A tryptophan in a loop marks this site on a Micromonosporaceae protein of peptidase inhibitor family I36. Around it lie other loops, one bearing a leucine and a phenylalanine, and a short stretch of strand. The binder is a helical miniprotein of 74 residues.

Target sequence: MKTNSRAAAQEQPGVVDRVVPRDTSLASFQGRTIDLSKSWEGAQACAVLSRTEVRCYASREEEKADLASRATSIGVSRGTAGPIGTLDWNGCDEGWVCIYEHQNFGGRKLSFNDEFWHDLATWAFVDMTTSFTNNQGGGLFGCSGSDSGILGDGAGDNLTMTDCTASANLGTYNDRTEDIHG

Starting binder: NELFNSMTPTEQERYTLKEYMSQSIEKVKALYGISDDKKKYLEKKRDELVANPGLSQLEVLQEFKKIKKEVLAQ

A model of the two together, with the target as the first chain:
């Protein structure tokens, strides 16, 4: 296993010694329920809304439209060409951190907006992450810089996804991600 | 996009950063109604920041945040 210059540290994959609800592997997709631990069934983008709710879409455009409609309570003037009230970066809406199975922000996309560790095996996304966009700090006045996320290899070698950055290629960390902290 | 896929990872990151900042300019114009001159100024600053290899993505976006606030305070 290759690691960066980061010193070895105790693994911090999440809260393992409490009774905490596990993430559901079930997701809505095109009016039905699918089990992402078995197959994405053609879905190209999935958003983890909570430990019990995952929504999947055939395209990032459909995902953006659905997520934008959920955010419409924020007052934003009409008259722009794009969705009102949200900034999109590589198919990753403001408020979210997104991981992708291919370099260049390509392939299937999985999105998070919380501050918890998640086991990517739940969605059959282990050892696949090759690029990311962290747009959690996005907004009208730009990036806060305060909502960094973490990729973990399951053995304590973590990679920080600095808030308001995107990496088109994780290099030596490609295909090593086992869990993610939003 | 065949051109985008031929870029290096660093070039791809800067390209998408520029696209992201462009949406921010449109959002500011839509929300606050800034003049065309102020919009062009922001576009010029976007290009200058994105082209500066000495700035990280976070630094670009945070400096651009300051510039947008300055323009809105005028």
């Amino acid at each position: 296993m290759k690691t960066n210059s980061r010193a070895a540290a105790q693994e911090q994959p999440g809260v393992v010694d409490r009774v905490v609800p596990r993430d559901t592997s079930l997701a809505s997709f095109q009016g039905r329920t699918i089990d992402l631990s078995k197959s994405w069934e053609g879905a190209q983008a999935c958003a983890v809304l909570s430990r019990t709710e995952v929504r999947c879409y055939a395209s990032r455009e459909e995902e953006k439209a659905d997520l934008a409609s959920r955010a419409t309570s924020i007052g934003v003037s009409r008259g722009t060409a794009g969705p009102i009230g949200t900034l999109d970066w590589n198919g990753c809406d403001e408020g979210w951190v997104c991981i992708y199975e291919h370099q260049n922000f390509g392939g299937r996309k999985l999105s998070f907006n919380d501050e918890f560790w998640h086991d990517l095996a739940t969605w059959a996304f282990v050892d696949m992450t090759t690029s990311f966009t962290n747009n959690q700090g996005g907004g009208l006045f730009g990036c806060s810089g305060s909502d960094s996320g973490i990729l973990g290899d399951g053995a304590g070698d973590n990679l920080t996804m600095t808030d308001c950055t995107a990496s088109a290629n994780l290099g030596t960390y490609n295909d090593r991600t086992e869990d993610i902290h939003g | 996009n065949e051109l985008f896929n031929s870029m290096t990872p660093t070039e791809q990151e800067r390209y998408t950063l520029k696209e992201y900042m462009s949406q921010s300019i449109e959002k500011v114009k839509a929300l606050y109604g800034i003049s065309d001159d102020k919009k062009k100024y922001l576009e010029k600053k976007r290009d200058e920041l994105v082209a500066n290899p000495g700035l990280s993505q976070l630094e670009v976006l945070q400096e651009f945040k300051k510039i947008k606030k300055e323009v809105l305070a005028q």

All structures and changes in binding described here come from computation, with nothing measured. The binder meets the tryptophan, target W89, with its second and fourth helices. Each variant is made from, and compared with, the reference, meaning the best design so far. Mutations always refer to the binder.

The mutation under evaluation is L17V, and the result is predicted to be a far looser binder than the reference. Binder L17, in helix 2, rests against target W89, and the variant has no reliable placement on the target. Valine is shorter and less suited to helices, so it may fail to reach the ring.

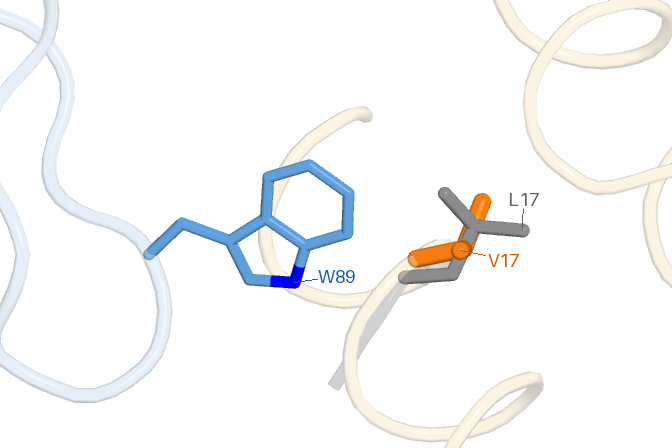
L17V beside target W89, with the old side chain gray, the new one orange and the target blue. Each close-up shows one of several predicted models, with close polar atoms joined by dashes; some don't hold up in repeat predictions, and the text doesn't count them.

The modelled grip of the Y20A/A30G variant loosens greatly, leaving no dependable bound structure. Binder Y20 lies against target L87, D88, W89 and N135 and hydrogen-bonds to N135, while A30 makes no steady contact. Removing the ring is the likelier cause, but glycine could also weaken helix 2.

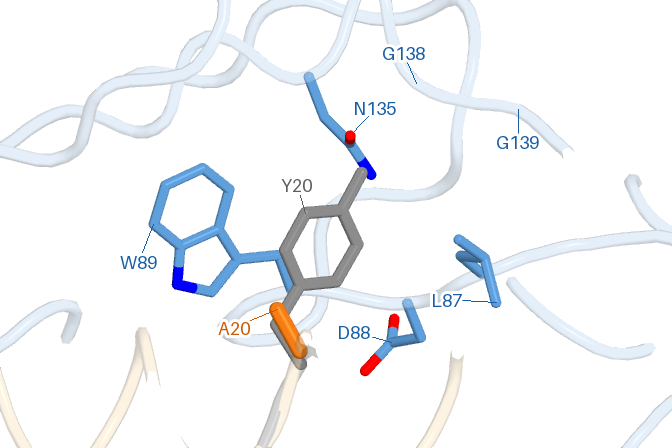
Y20A overlaid on the earlier pose, with target L87, D88, W89 and N135.

The predicted binding call for Q23H is a large loss. Binder Q23, in helix 2, hydrogen-bonds to the backbone of target D88, and the variant cannot be placed with confidence. Histidine can also form hydrogen bonds, but its rigid ring may lack the reach and angle of glutamine's amide.

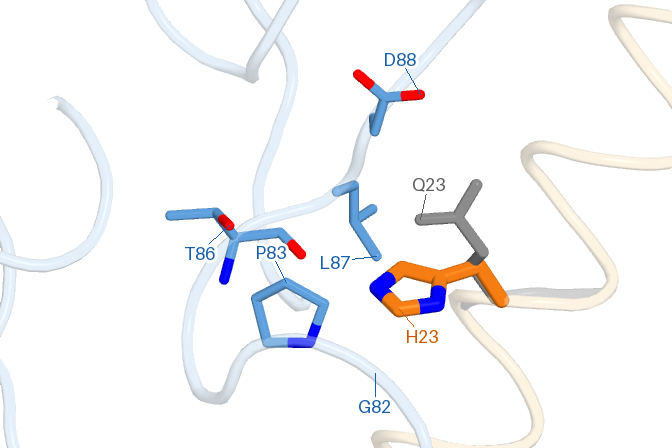
Q23H overlaid on the earlier pose, with target T86, L87 and D88.

Versus the reference, E13Q/Q23E is probably much the weaker binder, with its predicted position left uncertain. Binder E13, in helix 2, lies along target A166, S167 and A168 and hydrogen-bonds to the A168 backbone. The pair removes a negative charge there and adds one near target D88, where it may be repelled. Either mutation could be responsible.

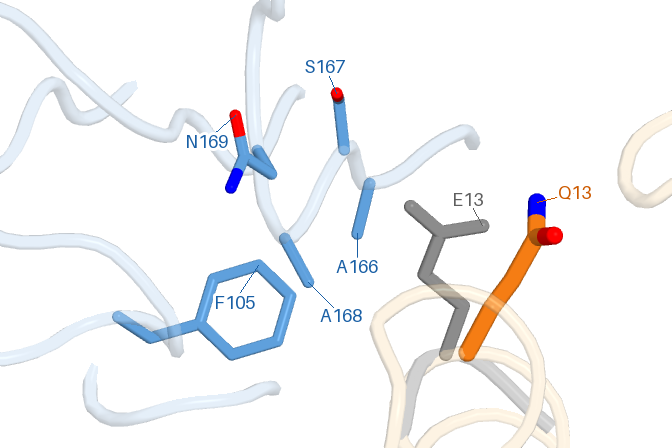
E13Q overlaid on the earlier pose, with target A166, S167, A168 and N169.

E26D/Q57E appears highly detrimental to predicted binding, and no clear complex emerges. Binder E26 has no steady target contact, whereas Q57, in helix 4, touches target T165 and hydrogen-bonds to the A166 backbone. Glutamate keeps glutamine's shape but cannot donate a hydrogen bond, which may matter here, as may aspartate's poor fit in helices.

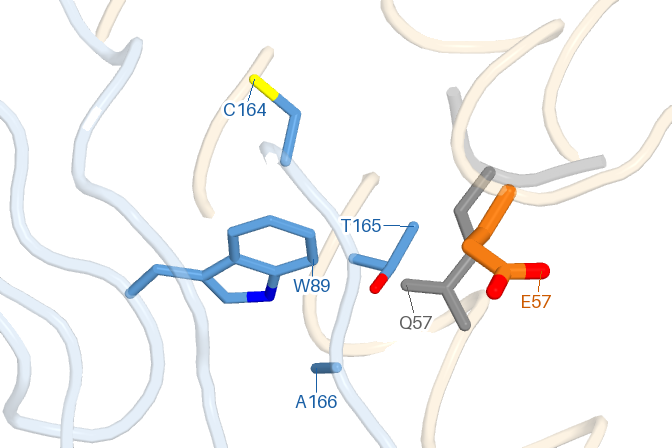
Q57E overlaid on the earlier pose, with target W89, C164, T165 and A166.

Following P9F/Q23T, the binder is expected to bind far more weakly, with no trustworthy pose. In the reference, binder P9 sits against target N169 at the start of helix 2. Phenylalanine may be too bulky there, or threonine too short to replace the bond from Q23 to target D88.

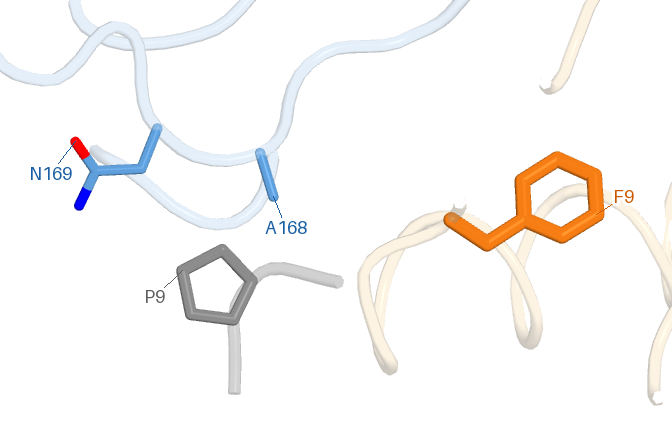
P9F overlaid on the earlier pose, with target A168 and N169.

With L17Y under evaluation, the prediction is a much looser binder whose docking is unresolved. Tyrosine could in principle stack on target W89, but may crowd the space leucine fills. Since valine also loses, position 17 seems to need a particular size and shape.

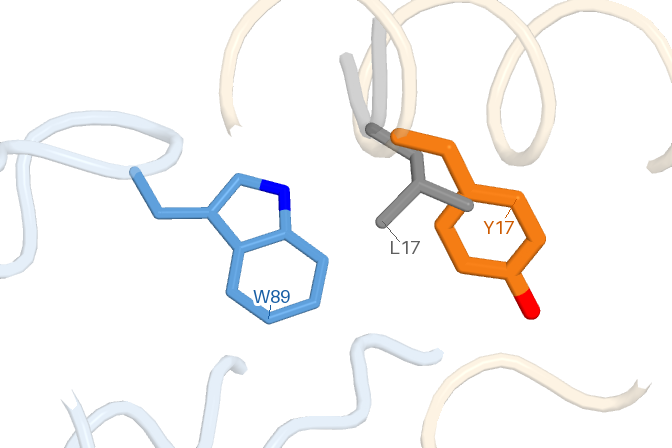
L17Y overlaid on the earlier pose, with target W89.

The computed grip of P9Q/K68R loosens sharply, and its placement becomes unreliable. Binder P9 contacts target N169, while K68, in helix 4, only grazes target L140, F141 and G142. Such modest contacts do not explain a loss this large, and neither mutation is tested alone.

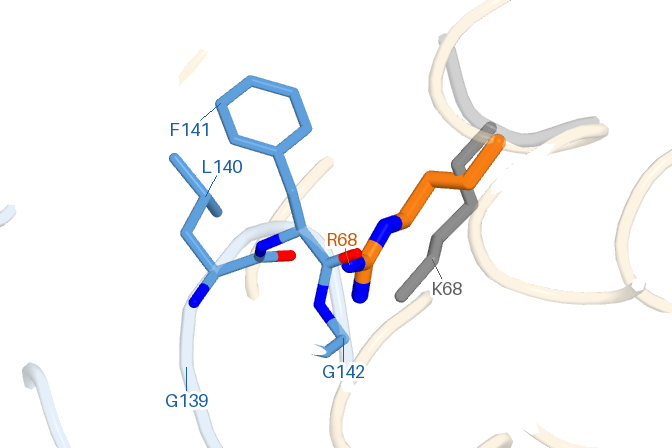
K68R overlaid on the earlier pose, with target G139, L140, F141 and G142.

For L17N/L61E, the predicted call is a heavy loss, with no credible bound arrangement. Both binder leucines touch target W89, and L61, in helix 4, also meets C143 and C164. Burying an amide and a charge against these nonpolar groups is probably costly, though their separate effects are unknown.

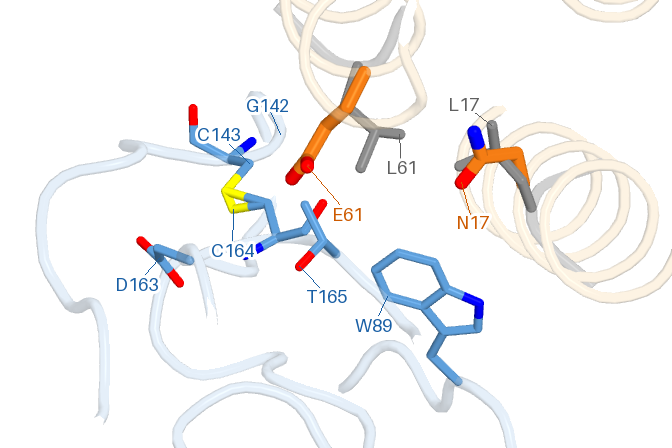
L17N/L61E overlaid on the earlier pose, with target W89, C143 and C164.

Against the reference, L58V is predicted to be about an equally good binder. Binder L58, in helix 4, only skims target C143, G145 and T162 through T165, while valine settles against C164. This peripheral position seems to tolerate a smaller nonpolar group without benefit, and leucine stays.

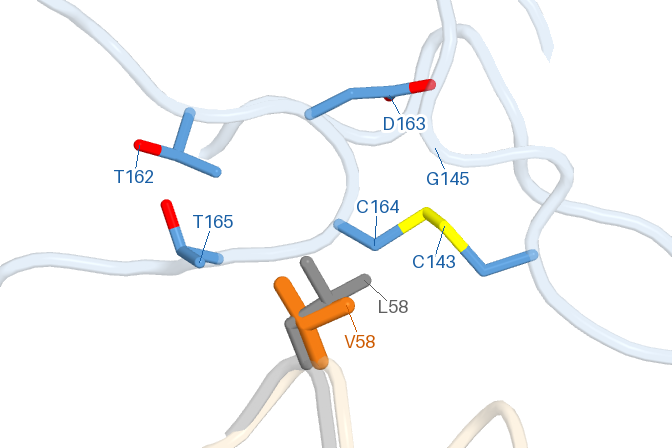
L58V with target C143, G145 and T162 through T165.

P9N appears inconsequential for predicted binding. Asparagine keeps proline's contact with target N169 and adds A168, and binder Y20 gains a hydrogen bond to the backbone of target G139. Proline is evidently replaceable, but the added contacts bring no clear advantage and the reference is unchanged.

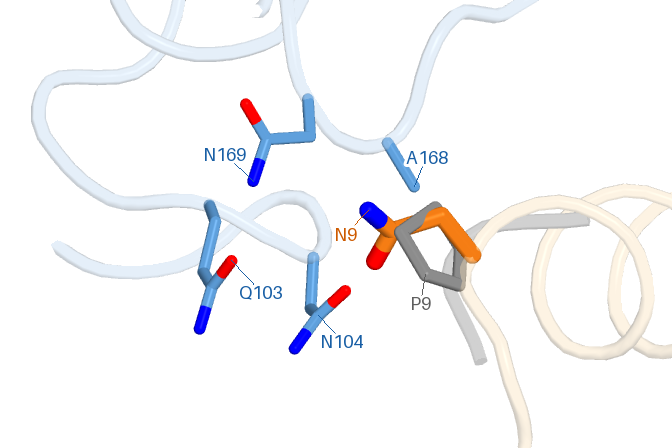
P9N with target Q103, N104, A168 and N169.

Following Y20M, modelled binding is far weaker and the binder has no settled position. Methionine is large and nonpolar, but lacks the flat ring that lies against target L87 and W89 and the hydroxyl that can bond to N135. This single mutation shows that Y20 matters, without separating ring from hydroxyl.

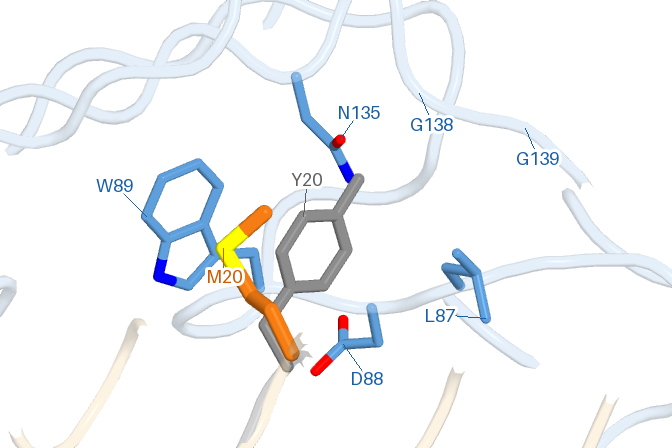
Y20M overlaid on the earlier pose, with target L87, D88, W89 and N135.

When A30K is evaluated, the result is predicted to be about as tight a binder as the reference. Binder A30 has no steady target contact, and lysine merely brushes target I84. The position probably faces mostly solvent, and the mutation is not kept.

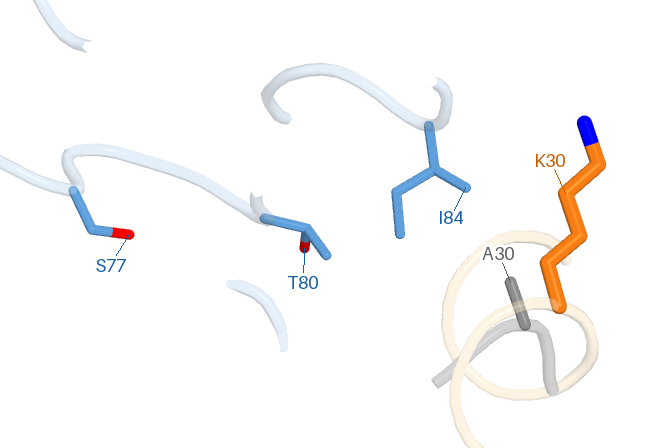
A30K with target S77, T80 and I84.

The predicted grip of Y32F/L72F tightens. Binder Y32, in helix 2, touches target L140 and F141, and L72, in helix 4, touches F141. Both new phenylalanines contact F141, while position 32 lets go of L140 and binder S24 gains contact with target L87. A more aromatic, less polar pocket plausibly suits F141, though neither mutation can be credited alone. This variant becomes the reference.

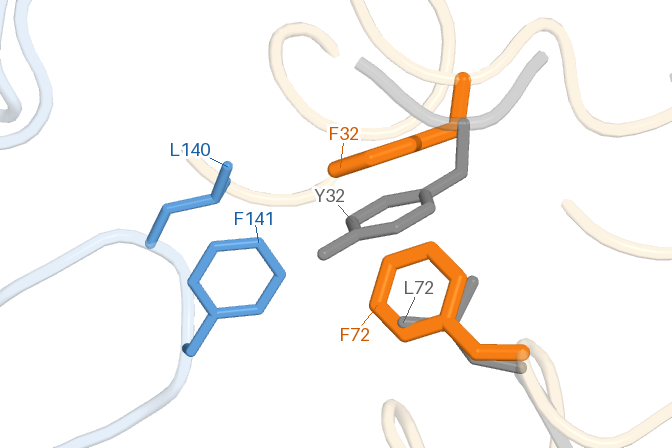
Y32F/L72F with target L140 and F141.

The computed call for Q57R/L58M is a large loss, with no convincing pose. In the current reference, binder L58 lies against target C143 and G145, and Q57 meets the strand at T165 and A166. Arginine can donate hydrogen bonds but may be too long for that spot. Both replacements of Q57 accompany losses, yet each comes with a second mutation.

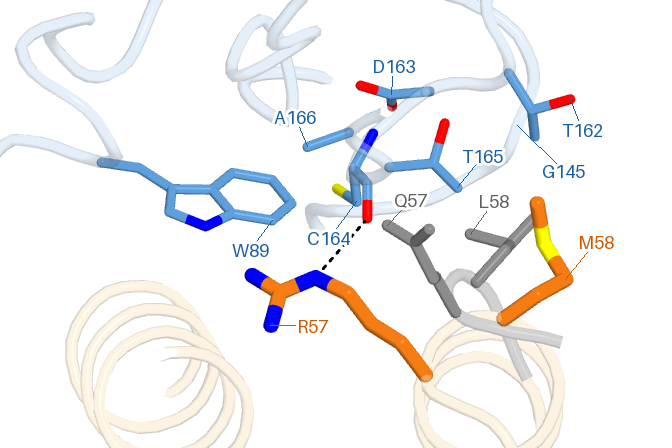
Q57R/L58M overlaid on the earlier pose, with target W89, G145 and T162 through A166.

Versus the reference, K68Q is probably the stronger binder in the prediction. Binder K68 hydrogen-bonds to the backbone of target L140 in this reference, whereas glutamine only grazes that residue. Elsewhere, binder Y20 and Q62 gain hydrogen bonds to the backbones of target G139 and C143, respectively, and binder L61 gains contact with C143. Binder S24 loses target L87, and binder K65 loses target G142. The benefit may come from the helices settling differently against this loop. K68Q joins the reference.

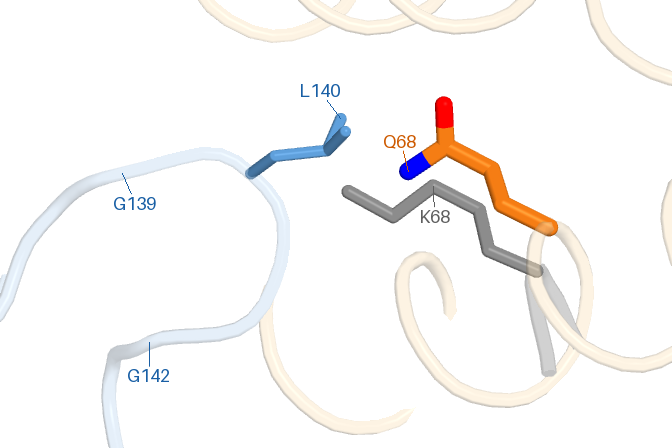
K68Q with target G139, L140 and G142.

L58F/L61M appears strongly detrimental to predicted binding. Phenylalanine keeps L58's contacts with target C143 and G145 and adds S144 and T162, while methionine keeps L61's contacts with W89 and C143 and adds C164. Binder Q23 and K65 also gain contacts, but Q62 loses its hydrogen bond to the backbone of target S144. The contacts do not readily explain so large a loss, although the bigger side chains may fit with strain. Neither is kept.

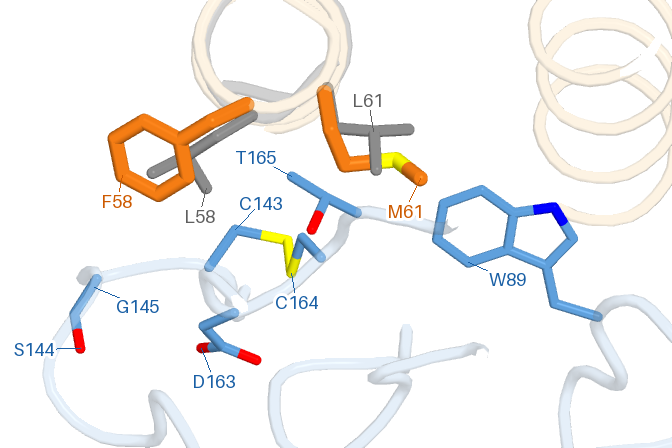
L58F/L61M with target W89, C143, S144, G145 and C164.

The best design overall is Y32F/K68Q/L72F, which has a confidently modelled interface and is predicted to bind far better than the start.

Final binder: NELFNSMTPTEQERYTLKEYMSQSIEKVKALFGISDDKKKYLEKKRDELVANPGLSQLEVLQEFKKIQKEVFAQ

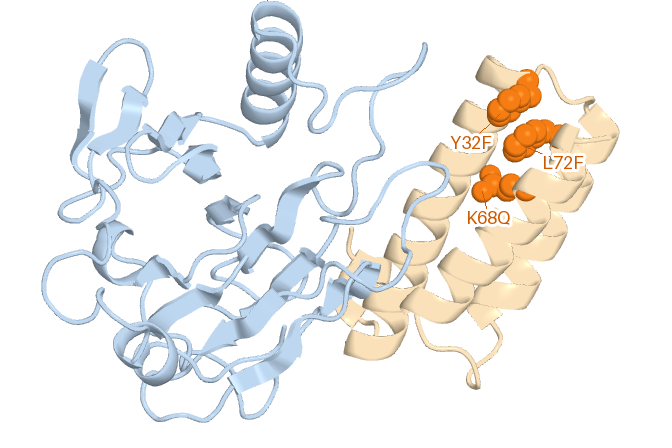
The final complex, with the target pale blue, the binder pale orange and the side chains that differ from the start as orange spheres.

For this target, the predictions favor keeping the side chains that meet W89 and its neighbors: leucine at binder position 17, tyrosine at 20 and glutamine at 23, each supported by single mutations. Binder E13 and Q57, which bond to the target backbone at A168 and A166, and L61, which touches W89, also look worth keeping, though they change only in pairs. Binder Q12 and T16 supply hydrogen bonds to target N104, W89 and N90 but are untested.

The predicted gains lie around target L140 and F141, with phenylalanines at binder positions 32 and 72 together and a neutral glutamine at 68. Binder positions 9, 30 and 58 tolerate asparagine, lysine and valine, respectively, without clear benefit. The predictions argue against resizing L17, removing the Y20 side chain's ring and hydroxyl, or replacing Q23, and more tentatively against polar groups beside W89 at 17 and 61 or extra bulk at 58 and 61 together, even when it adds contacts.